The starting design is a 73-residue minibinder that lays two helices against a helical surface of the regulatory protein RecX from Bacteroidales. Every statement about binding here rests on computed structures and computed outcomes, not on experiments.

Target sequence: MLKRSTPLTYENALSRAAGLCAKCEQCSPDILKKLNGWGLTASDAARVIRRLEELNFLDDVRFAKAYAHDKLHFSGWGRRKIQQGLWLKRLPNSVVEQAFEDFDEEDEVLAYSEIAKKVIKTKIRQLKEWPLSRESKLKVVKFAMGRGFEYPLVVSIMRELQKSDEK

Starting binder sequence: NEFKRLDRSFVKDLIRLDDLVNQVDNGDDLSDAERAGLKAEIHVLAQKISNKVVRLNLLAIEMAAKGISPDDD

Backbone model:
Amino acid sequence: MLKRSTPLTYENALSRAAGLCAKCEQCSPDILKKLNGWGLTASDAARVIRRLEELNFLDDVRFAKAYAHDKLHFSGWGRRKIQQGLWLKRLPNSVVEQAFEDFDEEDEVLAYSEIAKKVIKTKIRQLKEWPLSRESKLKVVKFAMGRGFEYPLVVSIMRELQKSDEK
Amino acid sequence: NEFKRLDRSFVKDLIRLDDLVNQVDNGDDLSDAERAGLKAEIHVLAQKISNKVVRLNLLAIEMAAKGISPDDD
């Protein structure tokens, strides 16, 4: 549990928060949490946020796009799980929707499908069962949906994998 | 407890959805109206399942925060 000390001044809080943003992308709700924990009034915290935005240390759309890209490419999360992660950070729906603008580019559409297929193939290999029983098929679907991949995409991939084995 | 109940409900919905999809795929005898009805039911159930996945993930996060072993991440 963090030890409470005297509240930071506006200038010291701004400097510390700017340092956090310089190390990695931050979203304004996370910074607001830190400012409140440092004892700033609501008025001073709002001033710090506004100043960080003016200086381009904070940009919630920029954060959301980086978050979405990283979770897809390095964590193997589908759109639904990424979206949920952004909602849990208290980002508004308009920002969350913008996080996925780059996903509509042809190369990212292909990467998304290929990542989903890799996640599914890895799960199938772990079951050590082929052809899959109905029960095992549903386990794979459940697993892939838990990773945030949409049901239509998951079923399409499963059908593709079964077809390639059946000729 | 609450996670397990929702997880069983999710699995039941997946089984139901798979049954509906199979009826459409294997239903050479279906009228156009019957086929459209099944596809509408599939659409509604797929949305219901998607919402349950979101809630399961939230419950797993809450359980992890309380030190209870979640089923994912």

On the binder's first helix, Asp7 forms a salt bridge with target Lys142, Asp18 and Asp19 with target Arg134, and Asp25 with target Arg159. Binder Phe10, Val11 and Leu14 gather around that same lysine. On the second helix, Ile49 and Val53 rest against target Met145, while Val54, Asn57 and Leu58 meet target Gln84. Each round changes the baseline, the best binder design so far, and is judged against it.

## Round 1: position 54

What does Val54Asp do to the starting design?

It makes predicted binding stronger. The aspartate keeps the valine's backbone hydrogen bond to target Gln84, rests against that residue and adds a salt bridge with target Arg80, which binder Ser50 now touches too. Pairing with the arginine's positive charge probably explains the gain. Asp54 joins the baseline.

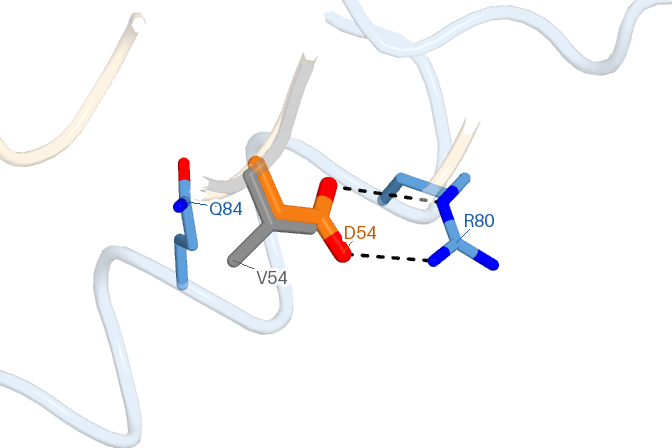
Val54Asp beside target Arg80 and Gln84, with the old side chain in gray, the new one in orange and target residues in blue. These views use one predicted model apiece and draw its polar contacts as dashes; the text follows the consensus of the predictions, so the two can differ.

## Round 2: position 7

How does the binder fare with Asp7Ala?

It is a far poorer predicted binder. Alanine cannot make the aspartate's salt bridge with target Lys142, which may be an anchor for the first helix. The variant cannot be placed reliably on the target, so its contacts are unknown. Asp7 stays.

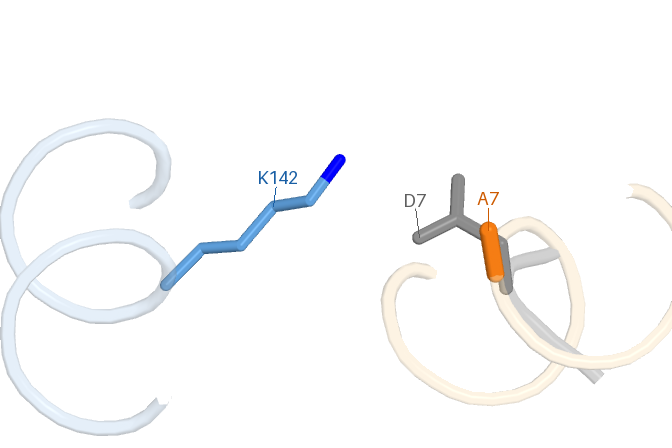
Asp7Ala, shown with target Lys142.

## Round 3: position 7

What about Asp7Glu?

Predicted binding is again far weaker. Glutamate keeps the salt bridge and lies against target Lys142, but binder Leu14 loses contact with target Tyr151. Charge alone seems insufficient: the longer side chain may shift how the helix sits. The baseline keeps aspartate.

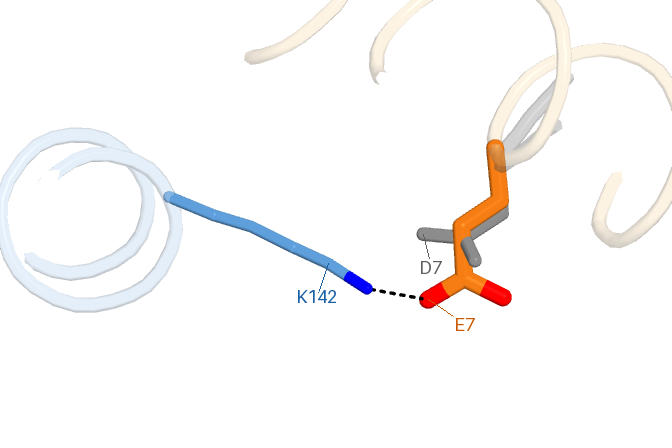
Asp7Glu, shown with target Lys142.

## Round 4: positions 1 and 54

What comes of Asn1Ser + Asp54Glu?

The pair weakens predicted binding and is dropped. Binder position 1, in a loop, has no lasting target contact either way. Glu54 retains the salt bridge with target Arg80 and the backbone hydrogen bond to target Gln84 but no longer nestles against the glutamine, and binder Ile61 parts from target Leu88. The longer acid may fit less closely, though neither change is tested alone.

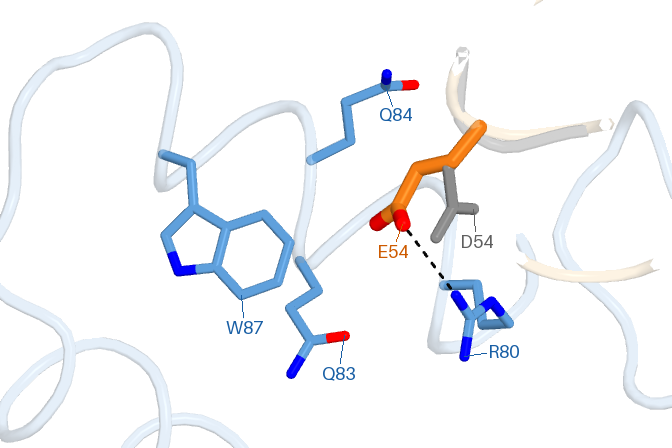
Asp54Glu among target Arg80, Gln83, Gln84 and Trp87.

## Round 5: position 15

How does Ile15Gln compare with the baseline?

It is a poorer predicted binder, so isoleucine stays. Glutamine preserves the backbone hydrogen bond to target Arg134 and adds contact with target Leu138, so the contacts do not explain the loss. A polar amide may simply be a poor neighbor for leucine.

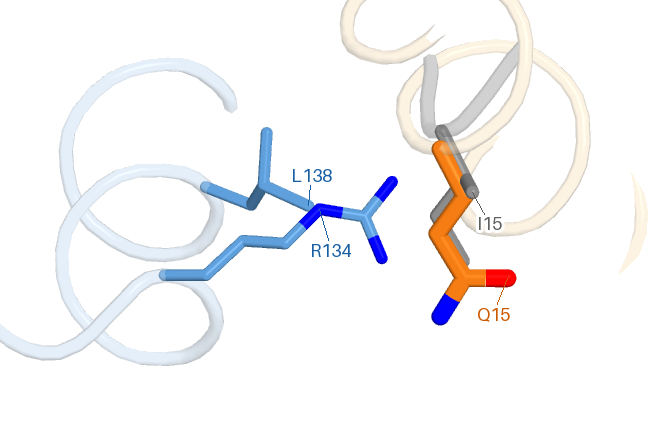
Ile15Gln beside target Arg134 and Leu138.

## Round 6: position 15

And what does Ile15Tyr do?

Predicted binding is stronger. Tyrosine keeps the backbone hydrogen bond and lies against both Arg134 and Leu138 of the target. Its broad ring plausibly covers them well enough to outweigh binder Leu14 losing touch with target Val141 and Tyr151. Tyr15 is carried forward with Asp54.

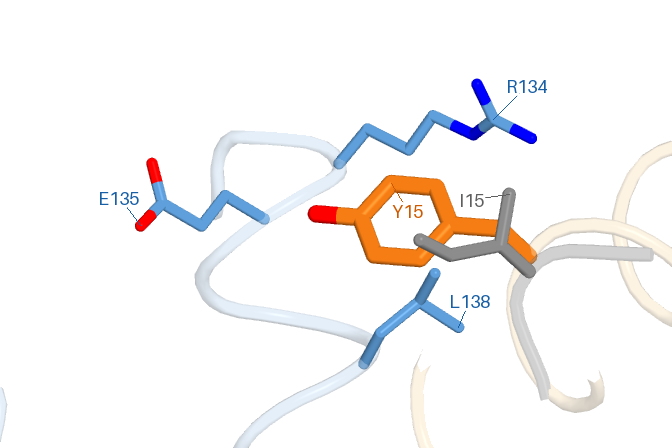
Ile15Tyr with target Arg134, Glu135 and Leu138.

## Round 7: position 50

What is the effect of Ser50Gln?

The result is a poorer predicted binder. Like serine, glutamine touches target Arg80, and it adds a hydrogen bond to the backbone of target Tyr151. Nothing in these contacts accounts for the decline, although confining a longer, flexible side chain may cost more than the bond returns. Ser50 stays.

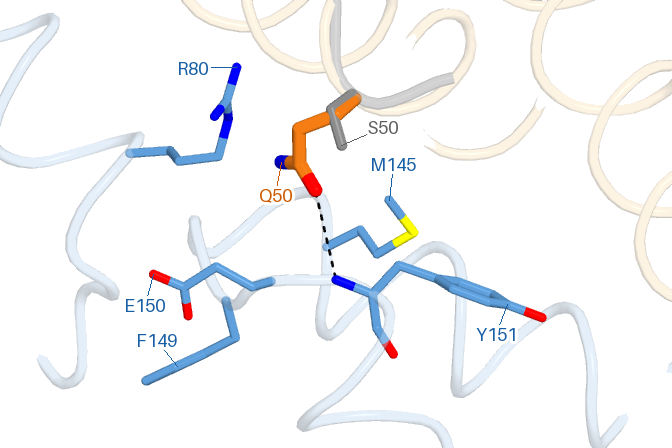
Ser50Gln among target Arg80, Met145, Phe149, Glu150 and Tyr151.

## Round 8: position 15

Where does Tyr15Arg leave the design?

With weaker predicted binding. Arginine keeps the backbone hydrogen bond to target Arg134 and the contact with target Leu138, and forms a salt bridge with target Glu135, while binder Leu14 regains target Val141. However, the ring's packing against Arg134 is gone, and like charges may repel there. Tyrosine is retained.

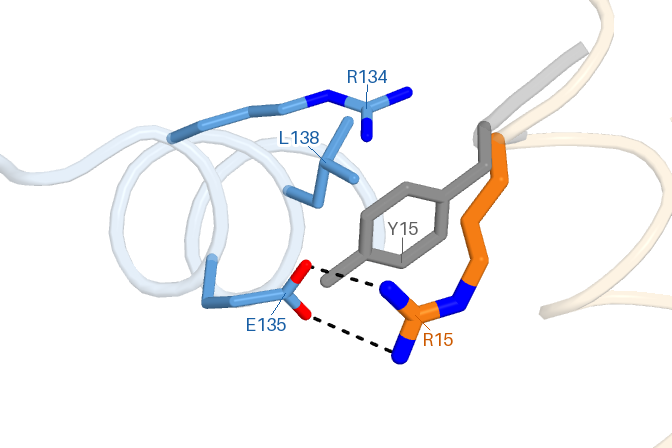
Tyr15Arg with target Arg134, Glu135 and Leu138.

## Round 9: position 15

How does the opposite charge, Tyr15Glu, perform?

Predicted binding is far weaker, and tyrosine again stays. Only the backbone hydrogen bond to target Arg134 survives, with no packing against it or target Leu138. Lost coverage is a likely cause, perhaps compounded by an acid sitting near target Glu135.

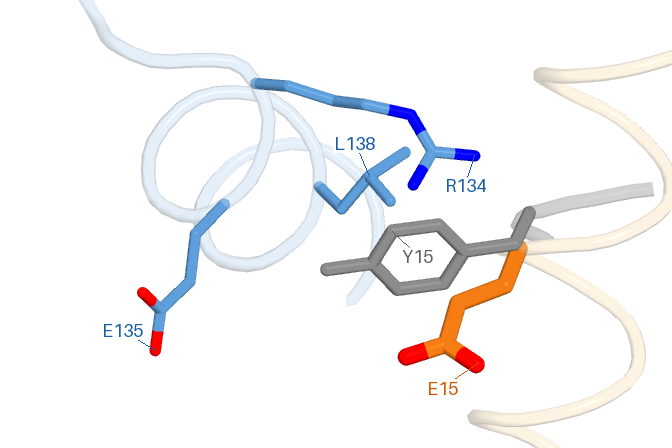
Tyr15Glu with target Arg134, Glu135 and Leu138.

## Round 10: position 57

What happens with Asn57Glu?

The design becomes a poorer predicted binder. In the baseline, Asn57 now hydrogen bonds to the backbone of target Gly146. Glutamate trades this for a salt bridge with target Lys81 and contact with target Gln84. The new pairing may not repay the cost of taking a charged group partly out of water. Asn57 stays.

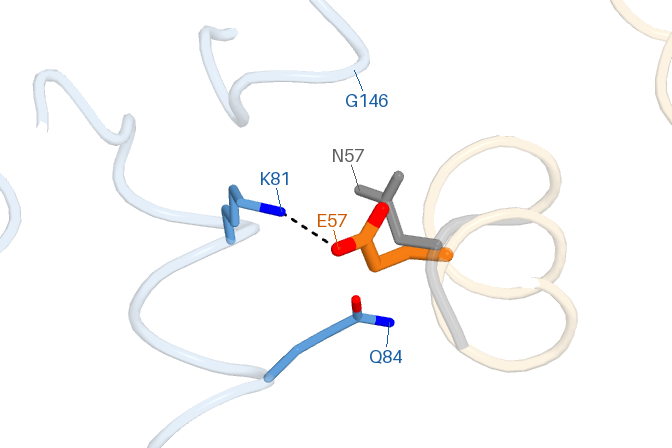
Asn57Glu near target Lys81, Gln84 and Gly146.

## Round 11: positions 7 and 18

What do Asp7Ser + Asp18Gln do together?

They make predicted binding far weaker and are not kept. In the baseline, Asp7 pairs with target Lys142, while Asp18 pairs with target Arg134 and Lys137 and touches target Leu138. The variant has no dependable placement from which to read contacts. Removing these charges probably hurts, but the loss cannot be divided between the changes.

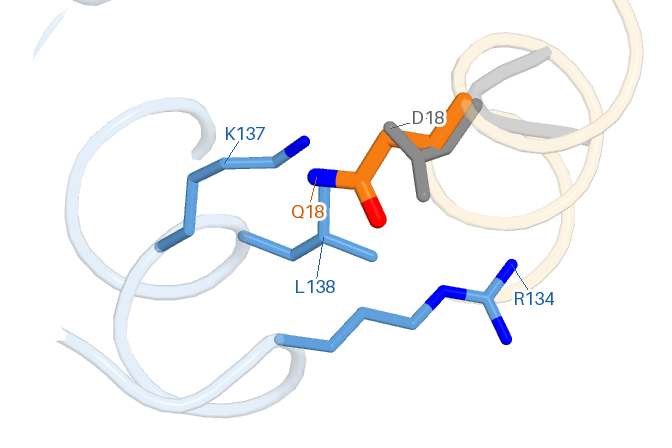
Asp18Gln, with the variant laid onto the baseline's pose, beside target Arg134, Lys137 and Leu138.

## Round 12: position 25

How does the design respond to Asp25Ala?

Its predicted binding is weaker. The salt bridge with target Arg159 disappears, and alanine finds no consistent contact to replace it. This charge pair appears useful, though the penalty is smaller than for alanine at binder position 7. Asp25 remains.

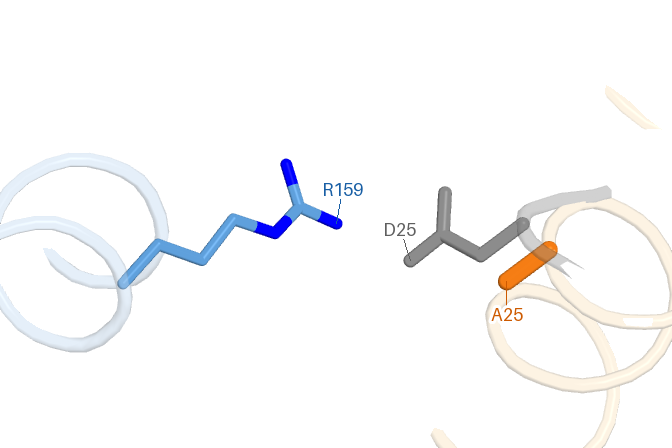
Asp25Ala, shown with target Arg159.

## Round 13: position 50

What follows from Ser50Gly?

Predicted binding is about the same, so the baseline stands. A backbone hydrogen bond to target Arg80 replaces serine's packing there, and binder Leu14 regains target Tyr151. Taken with the glutamine result, this suggests that small size matters more here than serine's hydroxyl.

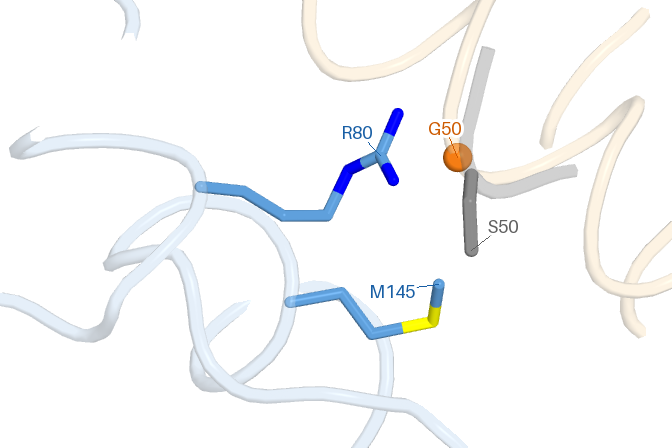
Ser50Gly beside target Arg80 and Met145.

## Round 14: positions 1 and 49

How does Asn1Ser + Ile49Ala turn out?

This is a far better predicted binder, and both changes enter the baseline. Position 1 still has no lasting target contact. Ala49 only grazes target Met145, where isoleucine rested against it, but binder Phe10 now reaches that methionine and binder Leu14 meets target Tyr151. A smaller residue at 49 may let the first helix settle closer, although no variant separates the two changes.

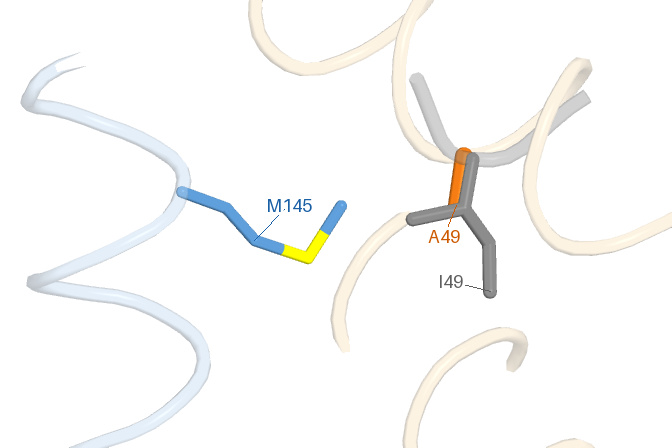
Ile49Ala, shown with target Met145.

## Round 15: positions 15 and 18

What is the result of Tyr15Phe + Asp18Thr?

Far weaker predicted binding, so neither is kept. Phenylalanine still covers target Arg134 and Leu138 but lacks the backbone hydrogen bond to the arginine. Threonine gives up the salt bridges with target Arg134 and Lys137 and merely brushes target Arg134, Leu138 and Tyr151. The lost charge is a plausible cause, but either change could contribute.

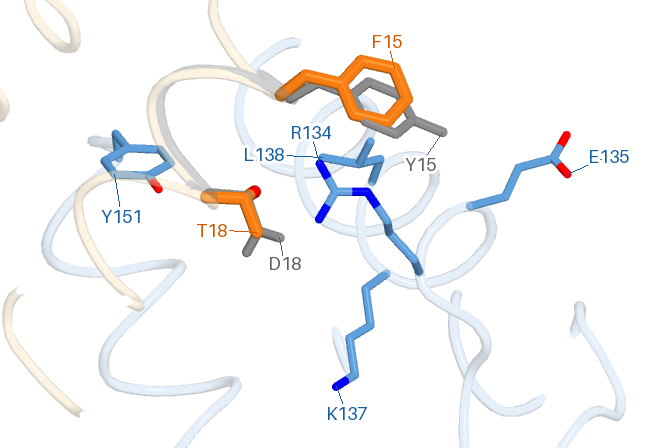
Tyr15Phe + Asp18Thr among target Arg134, Glu135, Lys137, Leu138 and Tyr151.

## Round 16: position 14

How does Leu14Arg fare?

It yields a far poorer predicted binder, whose position on the target is uncertain. Leucine sits against target Val141, Lys142 and Tyr151. Arginine would bring a long, positively charged side chain into this largely nonpolar spot beside a lysine, which probably disrupts the fit. Leu14 stays.

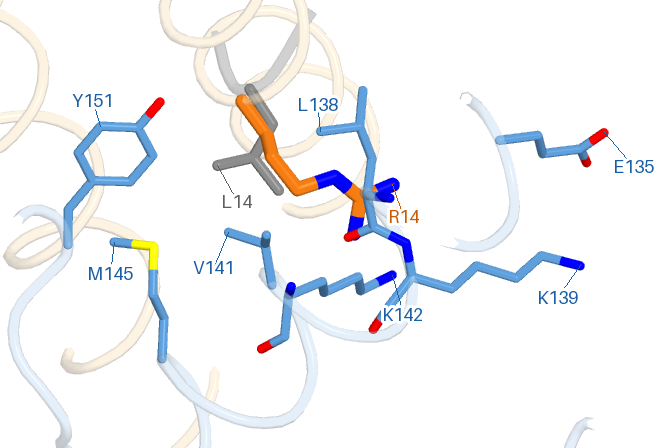
Leu14Arg, with the variant laid onto the baseline's pose, among target residues including Leu138, Val141, Lys142, Met145 and Tyr151.

## Round 17: position 53

What does Val53Ile bring?

Predicted binding is essentially unchanged, and valine stays. Isoleucine maintains contact with target Met145 and extends to target Gly146, while binder Val11 loses touch with target Lys142. The gain and the loss may offset each other.

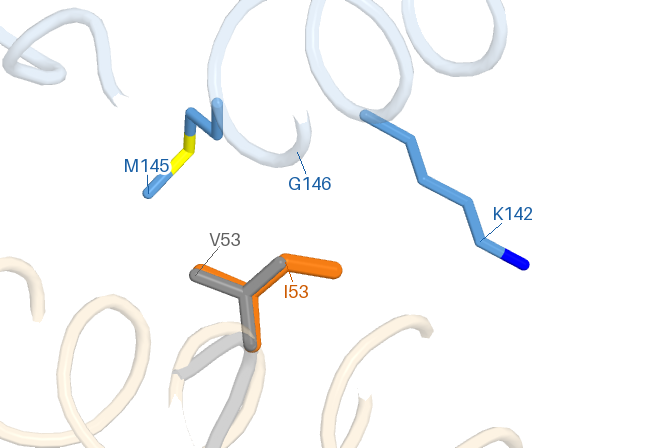
Val53Ile near target Lys142, Met145 and Gly146.

## Round 18: position 57

How does Asn57Trp compare?

It is about as good a predicted binder as the baseline, which keeps asparagine. Tryptophan exchanges the hydrogen bond to target Gly146 for packing against target Lys81, Gln84 and Gly85. Binder Asp54 now leans on Gln84 but loses its backbone hydrogen bond to it. The site seems to have room for bulk, so glutamate's earlier cost more likely came from charge than size.

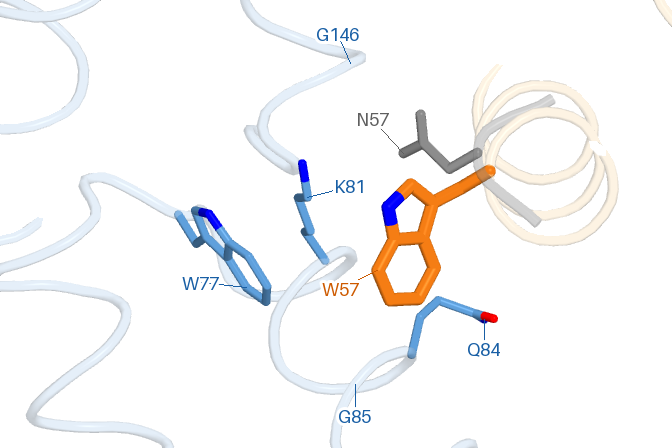
Asn57Trp among target Trp77, Lys81, Gln84, Gly85 and Gly146.

## The best design and what RecX wants

Which variant ranks highest?

The design from round 14, carrying Asn1Ser + Ile15Tyr + Ile49Ala + Val54Asp. It is a far better predicted binder than the start, and its interface is modelled with confidence.

Final binder sequence: SEFKRLDRSFVKDLYRLDDLVNQVDNGDDLSDAERAGLKAEIHVLAQKASNKVDRLNLLAIEMAAKGISPDDD

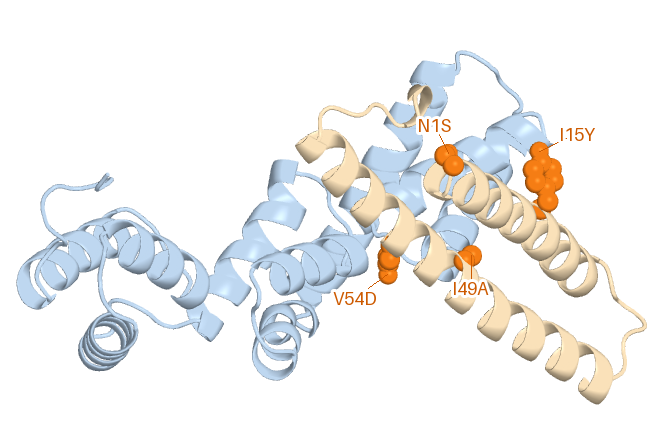
The whole final complex, with the target in pale blue, the binder in pale orange and the side chains that differ from the start as orange spheres.

What does this target want from a binder?

The predictions favor acids placed to meet the target's basic residues: binder Asp7 at Lys142, Asp25 at Arg159 and Asp54 at Arg80. Binder Asp18, at target Arg134 and Lys137, probably belongs with them, though it is only altered alongside other changes. Reach matters as well as charge, since glutamate cannot stand in at position 7.

Among these charge pairs, the predictions favor close nonpolar packing: leucine at binder position 14 against target Val141, Lys142 and Tyr151, tyrosine at 15 over target Arg134 and Leu138, and valine or isoleucine at 53 on target Met145. Small residues suit binder position 50 and probably 49, where alanine arrives together with Ser1. Position 57 accepts asparagine or tryptophan.

They argue against removing the first helix's interface acids, and against arginine at 14, glutamine or either tested charge at 15, glutamine at 50 and glutamate at 57. A new salt bridge or hydrogen bond does not by itself mean stronger predicted binding, so each should be weighed against the fit it replaces.